# Antibody Fv design against an XRE family transcriptional regulator

A tryptophan in an aspartate-rich loop marks this site on the target, an XRE family transcriptional regulator. Nearby helices add hydrophobic and arginine side chains. The binder is an antibody Fv, numbered sequentially along each chain.

Target sequence: MKTLDSKASAILTAIRSIFGLSEAELADLFNVQRTSVIGWREHGIPQSRQASVERVHDLALALQREVISSRIPEIVRTSDAWLDDRTILQTIRNEGAEAVYAYLHRLFAYGG

Starting heavy (VH) and light (VL) chains: VH: EVQLQESGPGLVKPSETLSLTCTVSGDIITGQLYNWIRQPPGRALEWMGYISDTGRIRYSLSLRSRITISRDTSKNQYSLRLSSVTAADTAMYYCALADKITYASGYWGQGTTVTVSS VL: DIVLTQSPSSLSASVGDRVTITCRASESVLKFVHDVLHWFQQKPGKAPKLLIYLASKLQSGVPSRFSGSGSGTDFTLTISSLQPEDFATYYCQQTKSTPWTFGQGTKLEIK

Co-folded model of the target and the binder:
Amino acid sequence: MKTLDSKASAILTAIRSIFGLSEAELADLFNVQRTSVIGWREHGIPQSRQASVERVHDLALALQREVISSRIPEIVRTSDAWLDDRTILQTIRNEGAEAVYAYLHRLFAYGG
Amino acid sequence: EVQLQESGPGLVKPSETLSLTCTVSGDIITGQLYNWIRQPPGRALEWMGYISDTGRIRYSLSLRSRITISRDTSKNQYSLRLSSVTAADTAMYYCALADKITYASGYWGQGTTVTVSS
Amino acid sequence: DIVLTQSPSSLSASVGDRVTITCRASESVLKFVHDVLHWFQQKPGKAPKLLIYLASKLQSGVPSRFSGSGSGTDFTLTISSLQPEDFATYYCQQTKSTPWTFGQGTKLEIK
Repeated sequence: MKTLDSKASAILTAIRSIFGLSEAELADLFNVQRTSVIGWREHGIPQSRQASVERVHDLALALQREVISSRIPEIVRTSDAWLDDRTILQTIRNEGAEAVYAYLHRLFAYGG
Repeated sequence: EVQLQESGPGLVKPSETLSLTCTVSGDIITGQLYNWIRQPPGRALEWMGYISDTGRIRYSLSLRSRITISRDTSKNQYSLRLSSVTAADTAMYYCALADKITYASGYWGQGTTVTVSS
Repeated sequence: DIVLTQSPSSLSASVGDRVTITCRASESVLKFVHDVLHWFQQKPGKAPKLLIYLASKLQSGVPSRFSGSGSGTDFTLTISSLQPEDFATYYCQQTKSTPWTFGQGTKLEIK
């Protein structure tokens, strides 16, 4: 039975669950192969990746605070003109979570 | 204040190409979608398409094979071309700017009538 | 295509009346956190004028007697006390997905 790094596994499982991702989609989000994510769950997230994984995790939690959780998988897969016709997931992949925070800030300026 | 003005021929022969230009003047605004919307006489408004400030294009599916929208940022203009027109294309044509966050069209031209007739 | 159906198609009312116009969408117009449904006023021979955006937000320069409500698929434009200048045709529009679509219009006439 393979051992797990409990912190890495918990963070990656949270991101996957909140965004409604497959393991392949989770790996794609960080521009890595599935075997890299398996390794991260077993041995921890590499220091070079920790900041980006933490920022994506914080973004997922921020979305949970603002919208109904069951809608988040659809929301992150919906394209928008502000994001140059990309989805939130594509924006994370190509530009990082910071670009998504900028977008959400503008959206939430109109209130709810 | 931003102002929009449509210009172009008011009469177009069947099978020819309808060509309109929208001139955008006044205060410079960013983050806009540049739309064309038409209204046949006595009928509802019909969205035709837009070009974004970054050049992304979306067209109404019913018009997709005949429509071209383009933008000339150096002249603060954007254009509509609609090929192979018929009498069904007779309408008032509007240009309008929609905000990229709200998607609401807050700025409209006065409109220009185009009649398709022999 | 998302179809918007307005009710009624026409109505007559008197100055001072409270007027309600509805717009029903064939599917939800919710995008992210906003219902992307807008209301326009159009007078004969004039361009449409934006009144309400994102279902309920009042456009700058529009009198406070205009209000919007609703969510998902069912939306309402309300004029709390009708004025002579409010006799016009009213349209709802969704911009959740392309093609963007308008309702068929509601003509508001003086009684």

All structures and effects on binding are computed estimates, untested by experiment. Each design is built on and compared with the baseline, the best design up to that point. Binder residues are labelled heavy or light, and all others belong to the target.

## 1. Light F32D

Light F32, in CDR-L1, packs against target I75, T78, Y103 and L107, and its backbone hydrogen-bonds to R71. In terms of predicted binding, F32D is a large step backward from the baseline. The model finds no reliable pose, probably because a short, charged side chain suits this largely hydrophobic patch poorly.

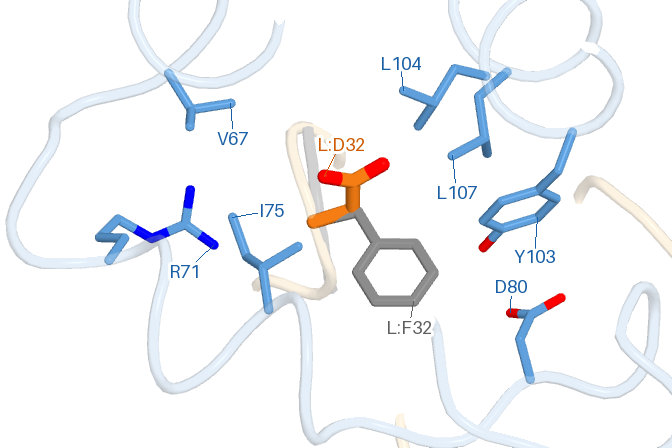
Light F32D laid onto the baseline pose near target R71, I75, Y103 and L107, with the old side chain gray, the new one orange and target residues blue. These views use one predicted model apiece and draw its polar contacts as dashes; only those that persist from model to model count as bonds in the text.

## 2. Heavy Y50F/R56T

In CDR-H2, heavy Y50 grazes target A81 and D85, while heavy R56 lies against D84 and forms a salt bridge with D85. Modelled binding deteriorates sharply after Y50F/R56T, and the pose becomes uncertain. Losing a positive charge beside the aspartates is a plausible cause, though the missing tyrosine hydroxyl may also matter.

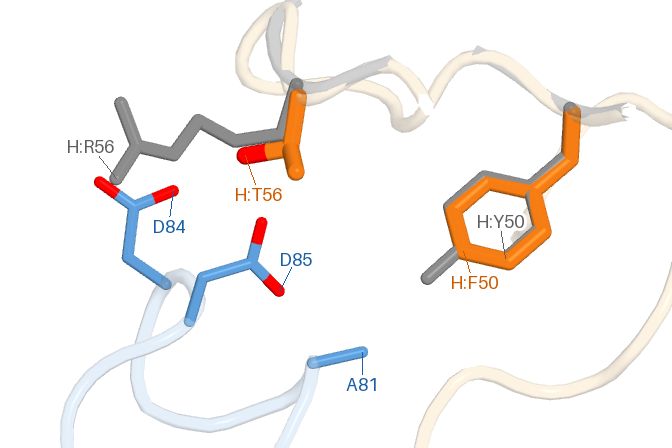
Heavy Y50F/R56T laid onto the baseline pose, with target A81, D84 and D85.

## 3. Heavy Y103K

Heavy Y103, in CDR-H3, rests on target D80 and A81, hydrogen-bonding to D80 and the A81 backbone. Predicted affinity for the Y103K variant goes far down, with no dependable pose. Lysine could pair with an aspartate, but apparently cannot replace the tyrosine's combination of ring packing and hydrogen bonding.

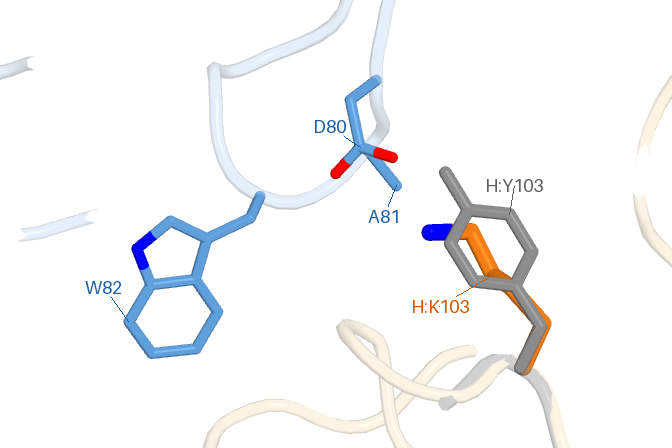
Heavy Y103K laid onto the baseline pose, with target D80, A81 and W82.

## 4. Light H34L

Light H34, in CDR-L1, touches target L107 and Y110 and hydrogen-bonds to the L107 backbone. The calculations suggest that H34L leaves affinity much lower. No convincing pose emerges. Leucine matches the hydrophobic neighbours but has no side-chain hydrogen bond to offer, which may explain the drop.

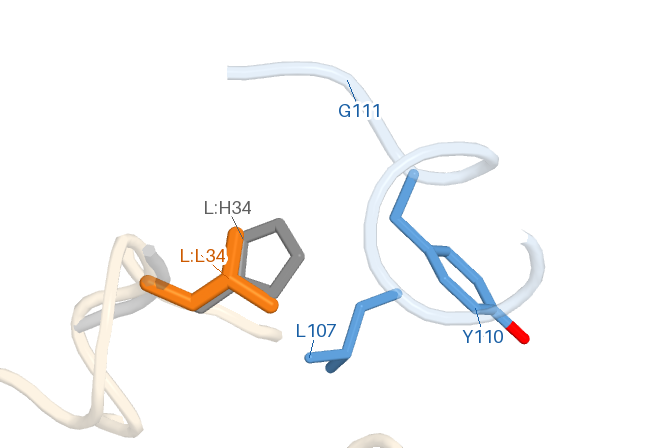
Light H34L laid onto the baseline pose, with target L107, Y110 and G111.

## 5. Heavy I101M

Heavy I101, in CDR-H3, packs against target W82, Y103, R106, L107 and Y110. If we introduce I101M, we see tighter predicted binding, and this design becomes the baseline. Methionine touches the same residues, so the contacts alone do not explain the gain. Its flexible, unbranched chain may settle better among the aromatic rings.

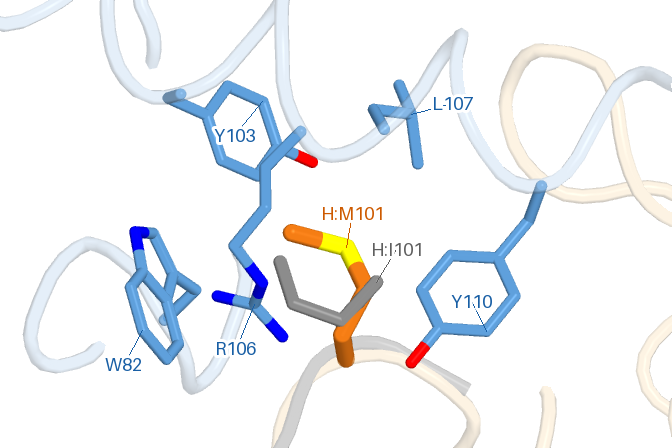
Heavy I101M with target W82, Y103, R106, L107 and Y110.

## 6. Light V36E

Light V36, in CDR-L1, has no lasting contact with the target. The V36E variant is predicted to engage the target far less strongly than the baseline, and cannot be placed reliably. Contacts offer no explanation, but a charge here might disturb the loop that presents light residues 30 to 34.

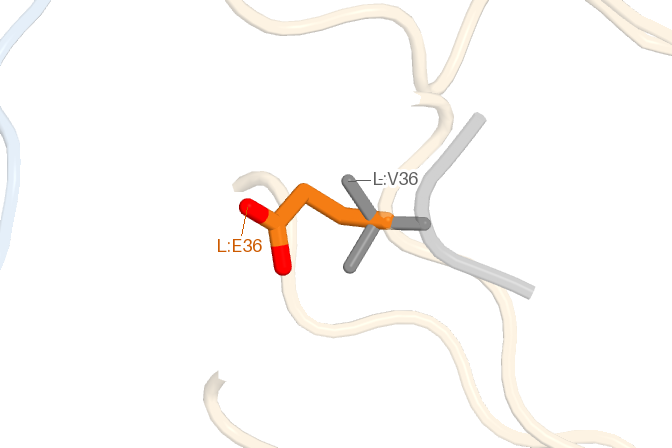
Light V36E, with no target residue close enough to be drawn.

## 7. Heavy G31D/R58K

Heavy G31, in CDR-H1, makes no consistent contact, and heavy R58, in CDR-H2, forms a salt bridge with target D85. For modelled binding, G31D/R58K is an improvement over the baseline, and both replacements are carried forward. Heavy D31 now packs against W82, while heavy K58 only brushes D85. The added packing may outweigh the lost salt bridge, but neither replacement is tested alone.

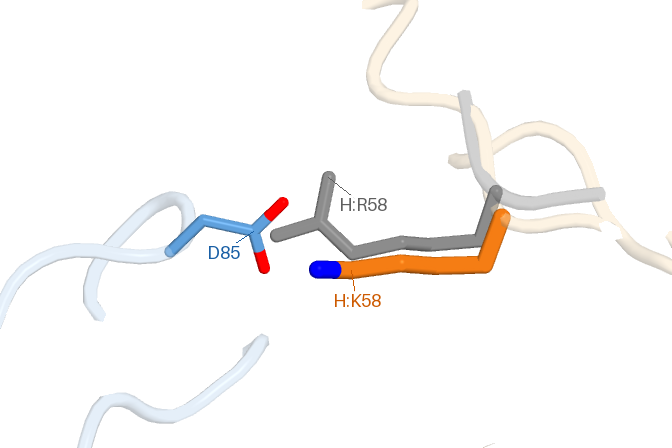
Heavy R58K, one of the paired replacements, with target D85.

## 8. Light L30D/V33M

In CDR-L1, light L30 leans on target R71, and light V33 on L107 and F108. Computed binding weakens after L30D/V33M. Light D30 gains a salt bridge with R71 and light M33 extends its contacts to V67, but the backbone hydrogen bond from light F32 to R71 disappears. Either replacement could be shifting the loop, at a cost the new contacts do not repay.

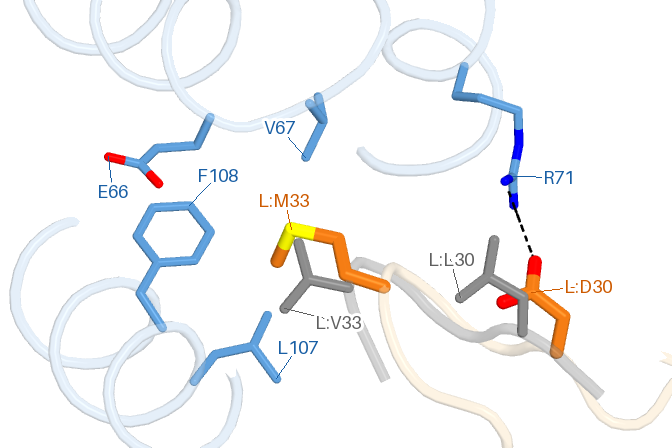
Light L30D/V33M with target V67, R71, L107 and F108.

## 9. Heavy D99K

Heavy D99, in CDR-H3, makes only glancing contact with target Y110. Predicted affinity for the D99K variant stays about the same, and the baseline is kept. The lysine has no persistent target contact, so this position is probably too peripheral for its charge to matter much.

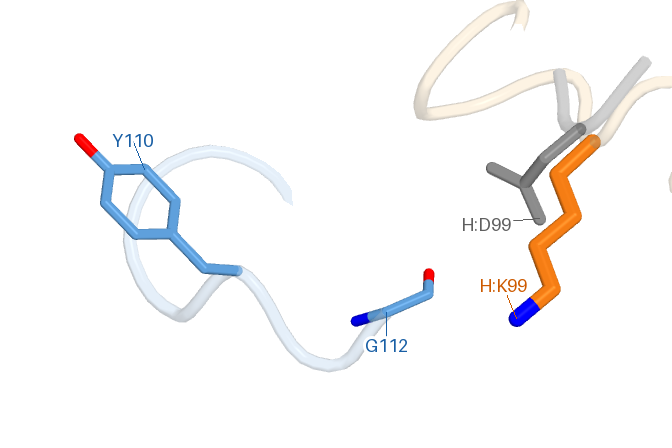
Heavy D99K with target Y110 and G112.

## 10. Heavy K100W / light F32E

Heavy K100, in CDR-H3, lies against target A81 and W82. Light F32 occupies its hydrophobic patch and, in this baseline, also touches D80. It would seem from the modelling that K100W/F32E leaves affinity far lower, with no trustworthy pose. Glutamate likely repeats the mismatch of aspartate in design 1, so the bulky tryptophan cannot be judged separately.

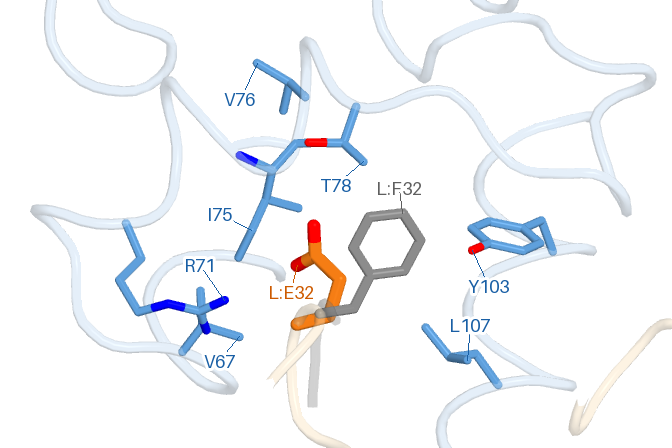
Light F32E laid onto the baseline pose, with target R71, I75, T78, Y103 and L107.

## 11. Heavy M101Y

Heavy M101 sits among target W82, Y103, R106, L107 and Y110. With M101Y, we see much looser predicted binding and an unresolved pose. A space that accepts isoleucine and methionine may be too tight for a rigid aromatic ring.

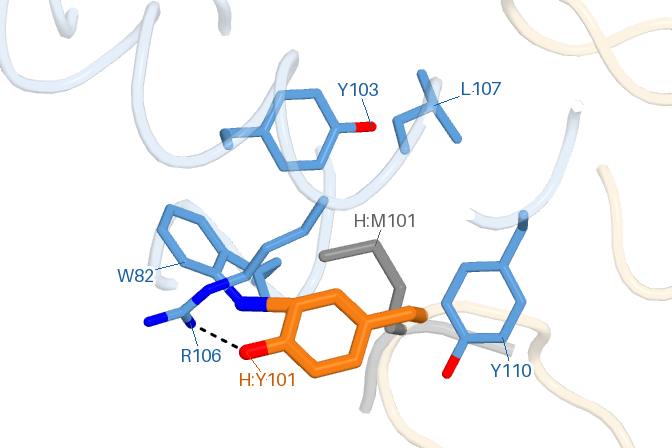
Heavy M101Y with target W82, Y103, R106, L107 and Y110.

## 12. Heavy T102Y

Heavy T102, in CDR-H3, packs against target Y110. In the model, the T102Y variant engages the target less strongly than the baseline. The tyrosine still touches Y110, but neighbouring heavy M101 no longer does. The larger side chain seems to displace an existing contact without adding a new partner.

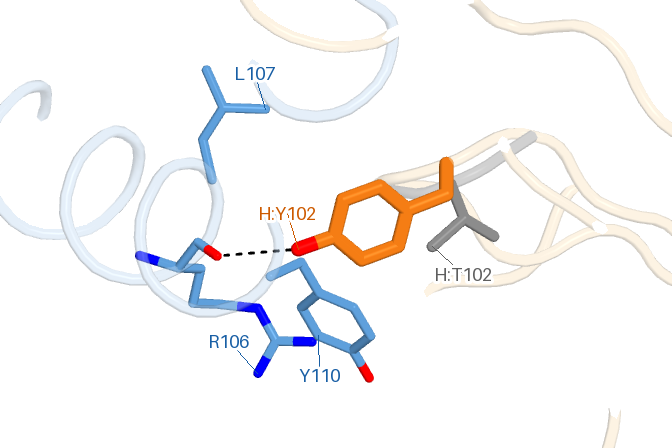
Heavy T102Y with target R106, L107 and Y110.

## 13. Heavy L33I / light Y53F

Heavy L33, in CDR-H1, touches target A81, and light Y53, in the framework, touches Y110. For predicted binding, L33I/Y53F is a major step backward, leaving the pose in doubt. Both replacements are conservative, and the earlier contacts do not reveal which is responsible. Branching nearer the backbone or losing the hydroxyl could each upset a close fit.

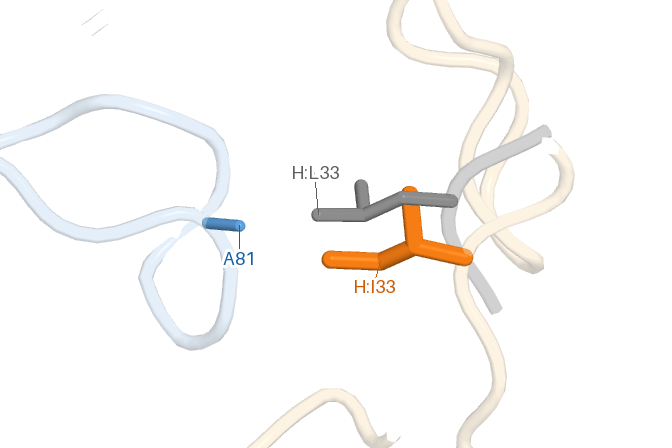
Heavy L33I with target A81.

## 14. Heavy R56S/Y103F

In this baseline, heavy R56 packs along target D84 and D85, with a salt bridge to D84 and a hydrogen bond to its backbone. Heavy Y103 hydrogen-bonds to D80 and the A81 backbone. Modelled binding deteriorates greatly after R56S/Y103F.

Heavy S56 hydrogen-bonds to D85, but heavy F103 only skims D80 and A81, and light F32 loses contact with T78 and D80. Removing both the charge and the tyrosine hydroxyl probably loosens the hold on the acidic loop, in unknown shares.

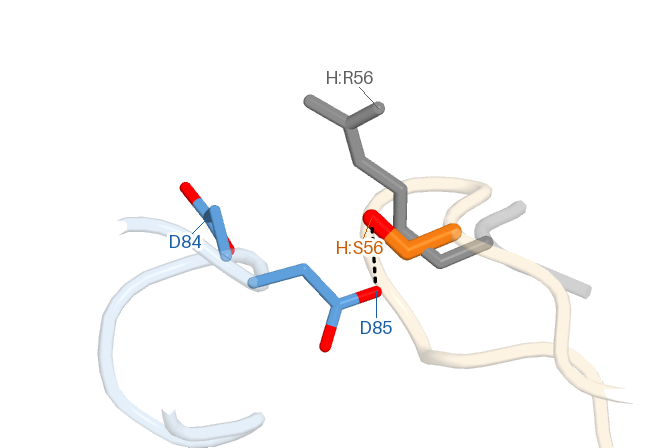
Heavy R56S with target D84 and D85.

## 15. Heavy L33V / light V33M

Heavy L33 rests on target A81, and light V33 on L107 and F108. Computed affinity for the L33V/V33M variant falls steeply, and no credible pose remains. Light M33 is compatible with a pose in design 8, which casts suspicion on the shorter heavy V33, although neither replacement is isolated.

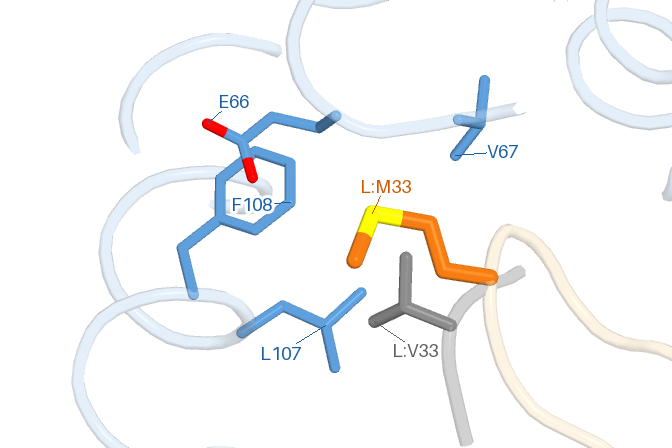
Light V33M with target E66, V67, L107 and F108.

## 16. Heavy D31K/M101T

Heavy D31 packs against target W82, as does heavy M101, which also meets Y103, R106, L107 and Y110. The predictions indicate that D31K/M101T leaves affinity much lower.

Heavy K31 merely grazes W82 and R106. Heavy T101 hydrogen-bonds to R106 and keeps Y110, but loses W82, Y103 and L107. The heavy R56 salt bridge to D84 and light H34 packing on L107 also go. Threonine is probably too small and polar here, and lysine near R106 may add repulsion.

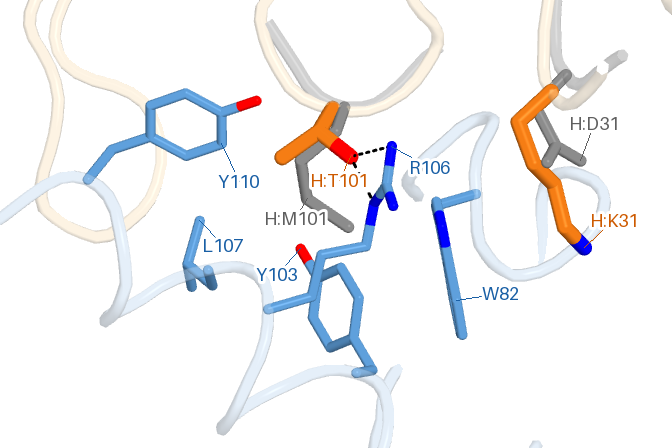
Heavy D31K/M101T with target W82, Y103, R106, L107 and Y110.

## 17. Light F32I

Light F32 packs against target I75, T78, D80, Y103 and L107, with its backbone hydrogen-bonded to R71. If we introduce F32I, we see tighter predicted binding, and the replacement is kept. Isoleucine preserves these contacts, although light K31 loses its hydrogen bond to the S79 backbone. The gain has no clear source in the contacts, but the patch appears to need a hydrophobic side chain without requiring a ring.

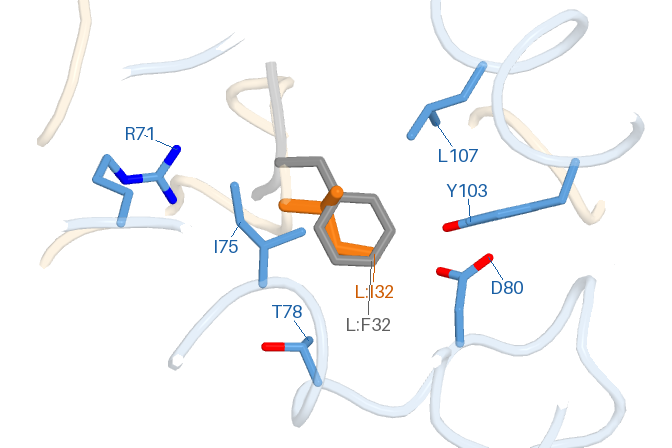
Light F32I with target R71, I75, T78, D80, Y103 and L107.

## What the target wants from a binder

Design 17 is the best overall, combining heavy G31D/R58K/I101M with light F32I. Its predicted binding is far better than that of the starting design, and its interface is modelled with confidence.

Final sequences: VH: EVQLQESGPGLVKPSETLSLTCTVSGDIITDQLYNWIRQPPGRALEWMGYISDTGRIKYSLSLRSRITISRDTSKNQYSLRLSSVTAADTAMYYCALADKMTYASGYWGQGTTVTVSS VL: DIVLTQSPSSLSASVGDRVTITCRASESVLKIVHDVLHWFQQKPGKAPKLLIYLASKLQSGVPSRFSGSGSGTDFTLTISSLQPEDFATYYCQQTKSTPWTFGQGTKLEIK

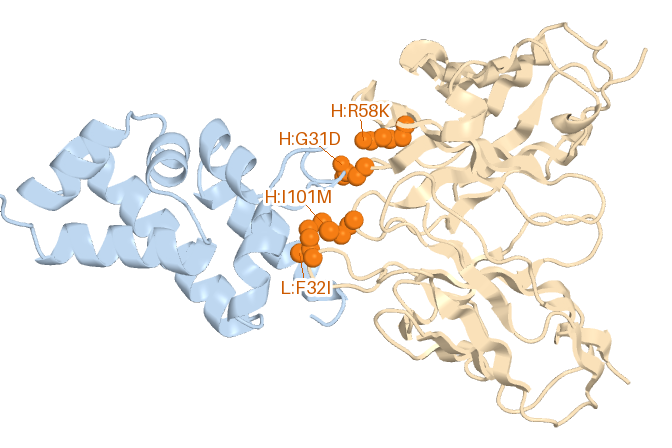
The final complex, with the target pale blue, the binder pale orange and side chains that differ from the start as orange spheres.

The predictions favor nonaromatic hydrophobic side chains at two central positions: methionine at heavy 101, among target W82, Y103, L107 and Y110, and isoleucine at light 32, against I75, Y103 and L107.

Around them, the models favor keeping the polar contacts: histidine at light 34 for the L107 backbone, tyrosine at heavy 103 for D80 and A81, and arginine at heavy 56 for D84, though that arginine is only replaced in pairs. Heavy D31/K58 is favored as a combination, and heavy 99 accepts either aspartate or lysine.

The predictions count against acidic residues at light 32 and 36, and against tyrosine at heavy 101 or 102. Paired replacements also suggest caution about shrinking heavy 101 or changing the leucine at heavy 33. A new salt bridge or hydrogen bond is not expected to be enough when it comes at the cost of neighbouring contacts.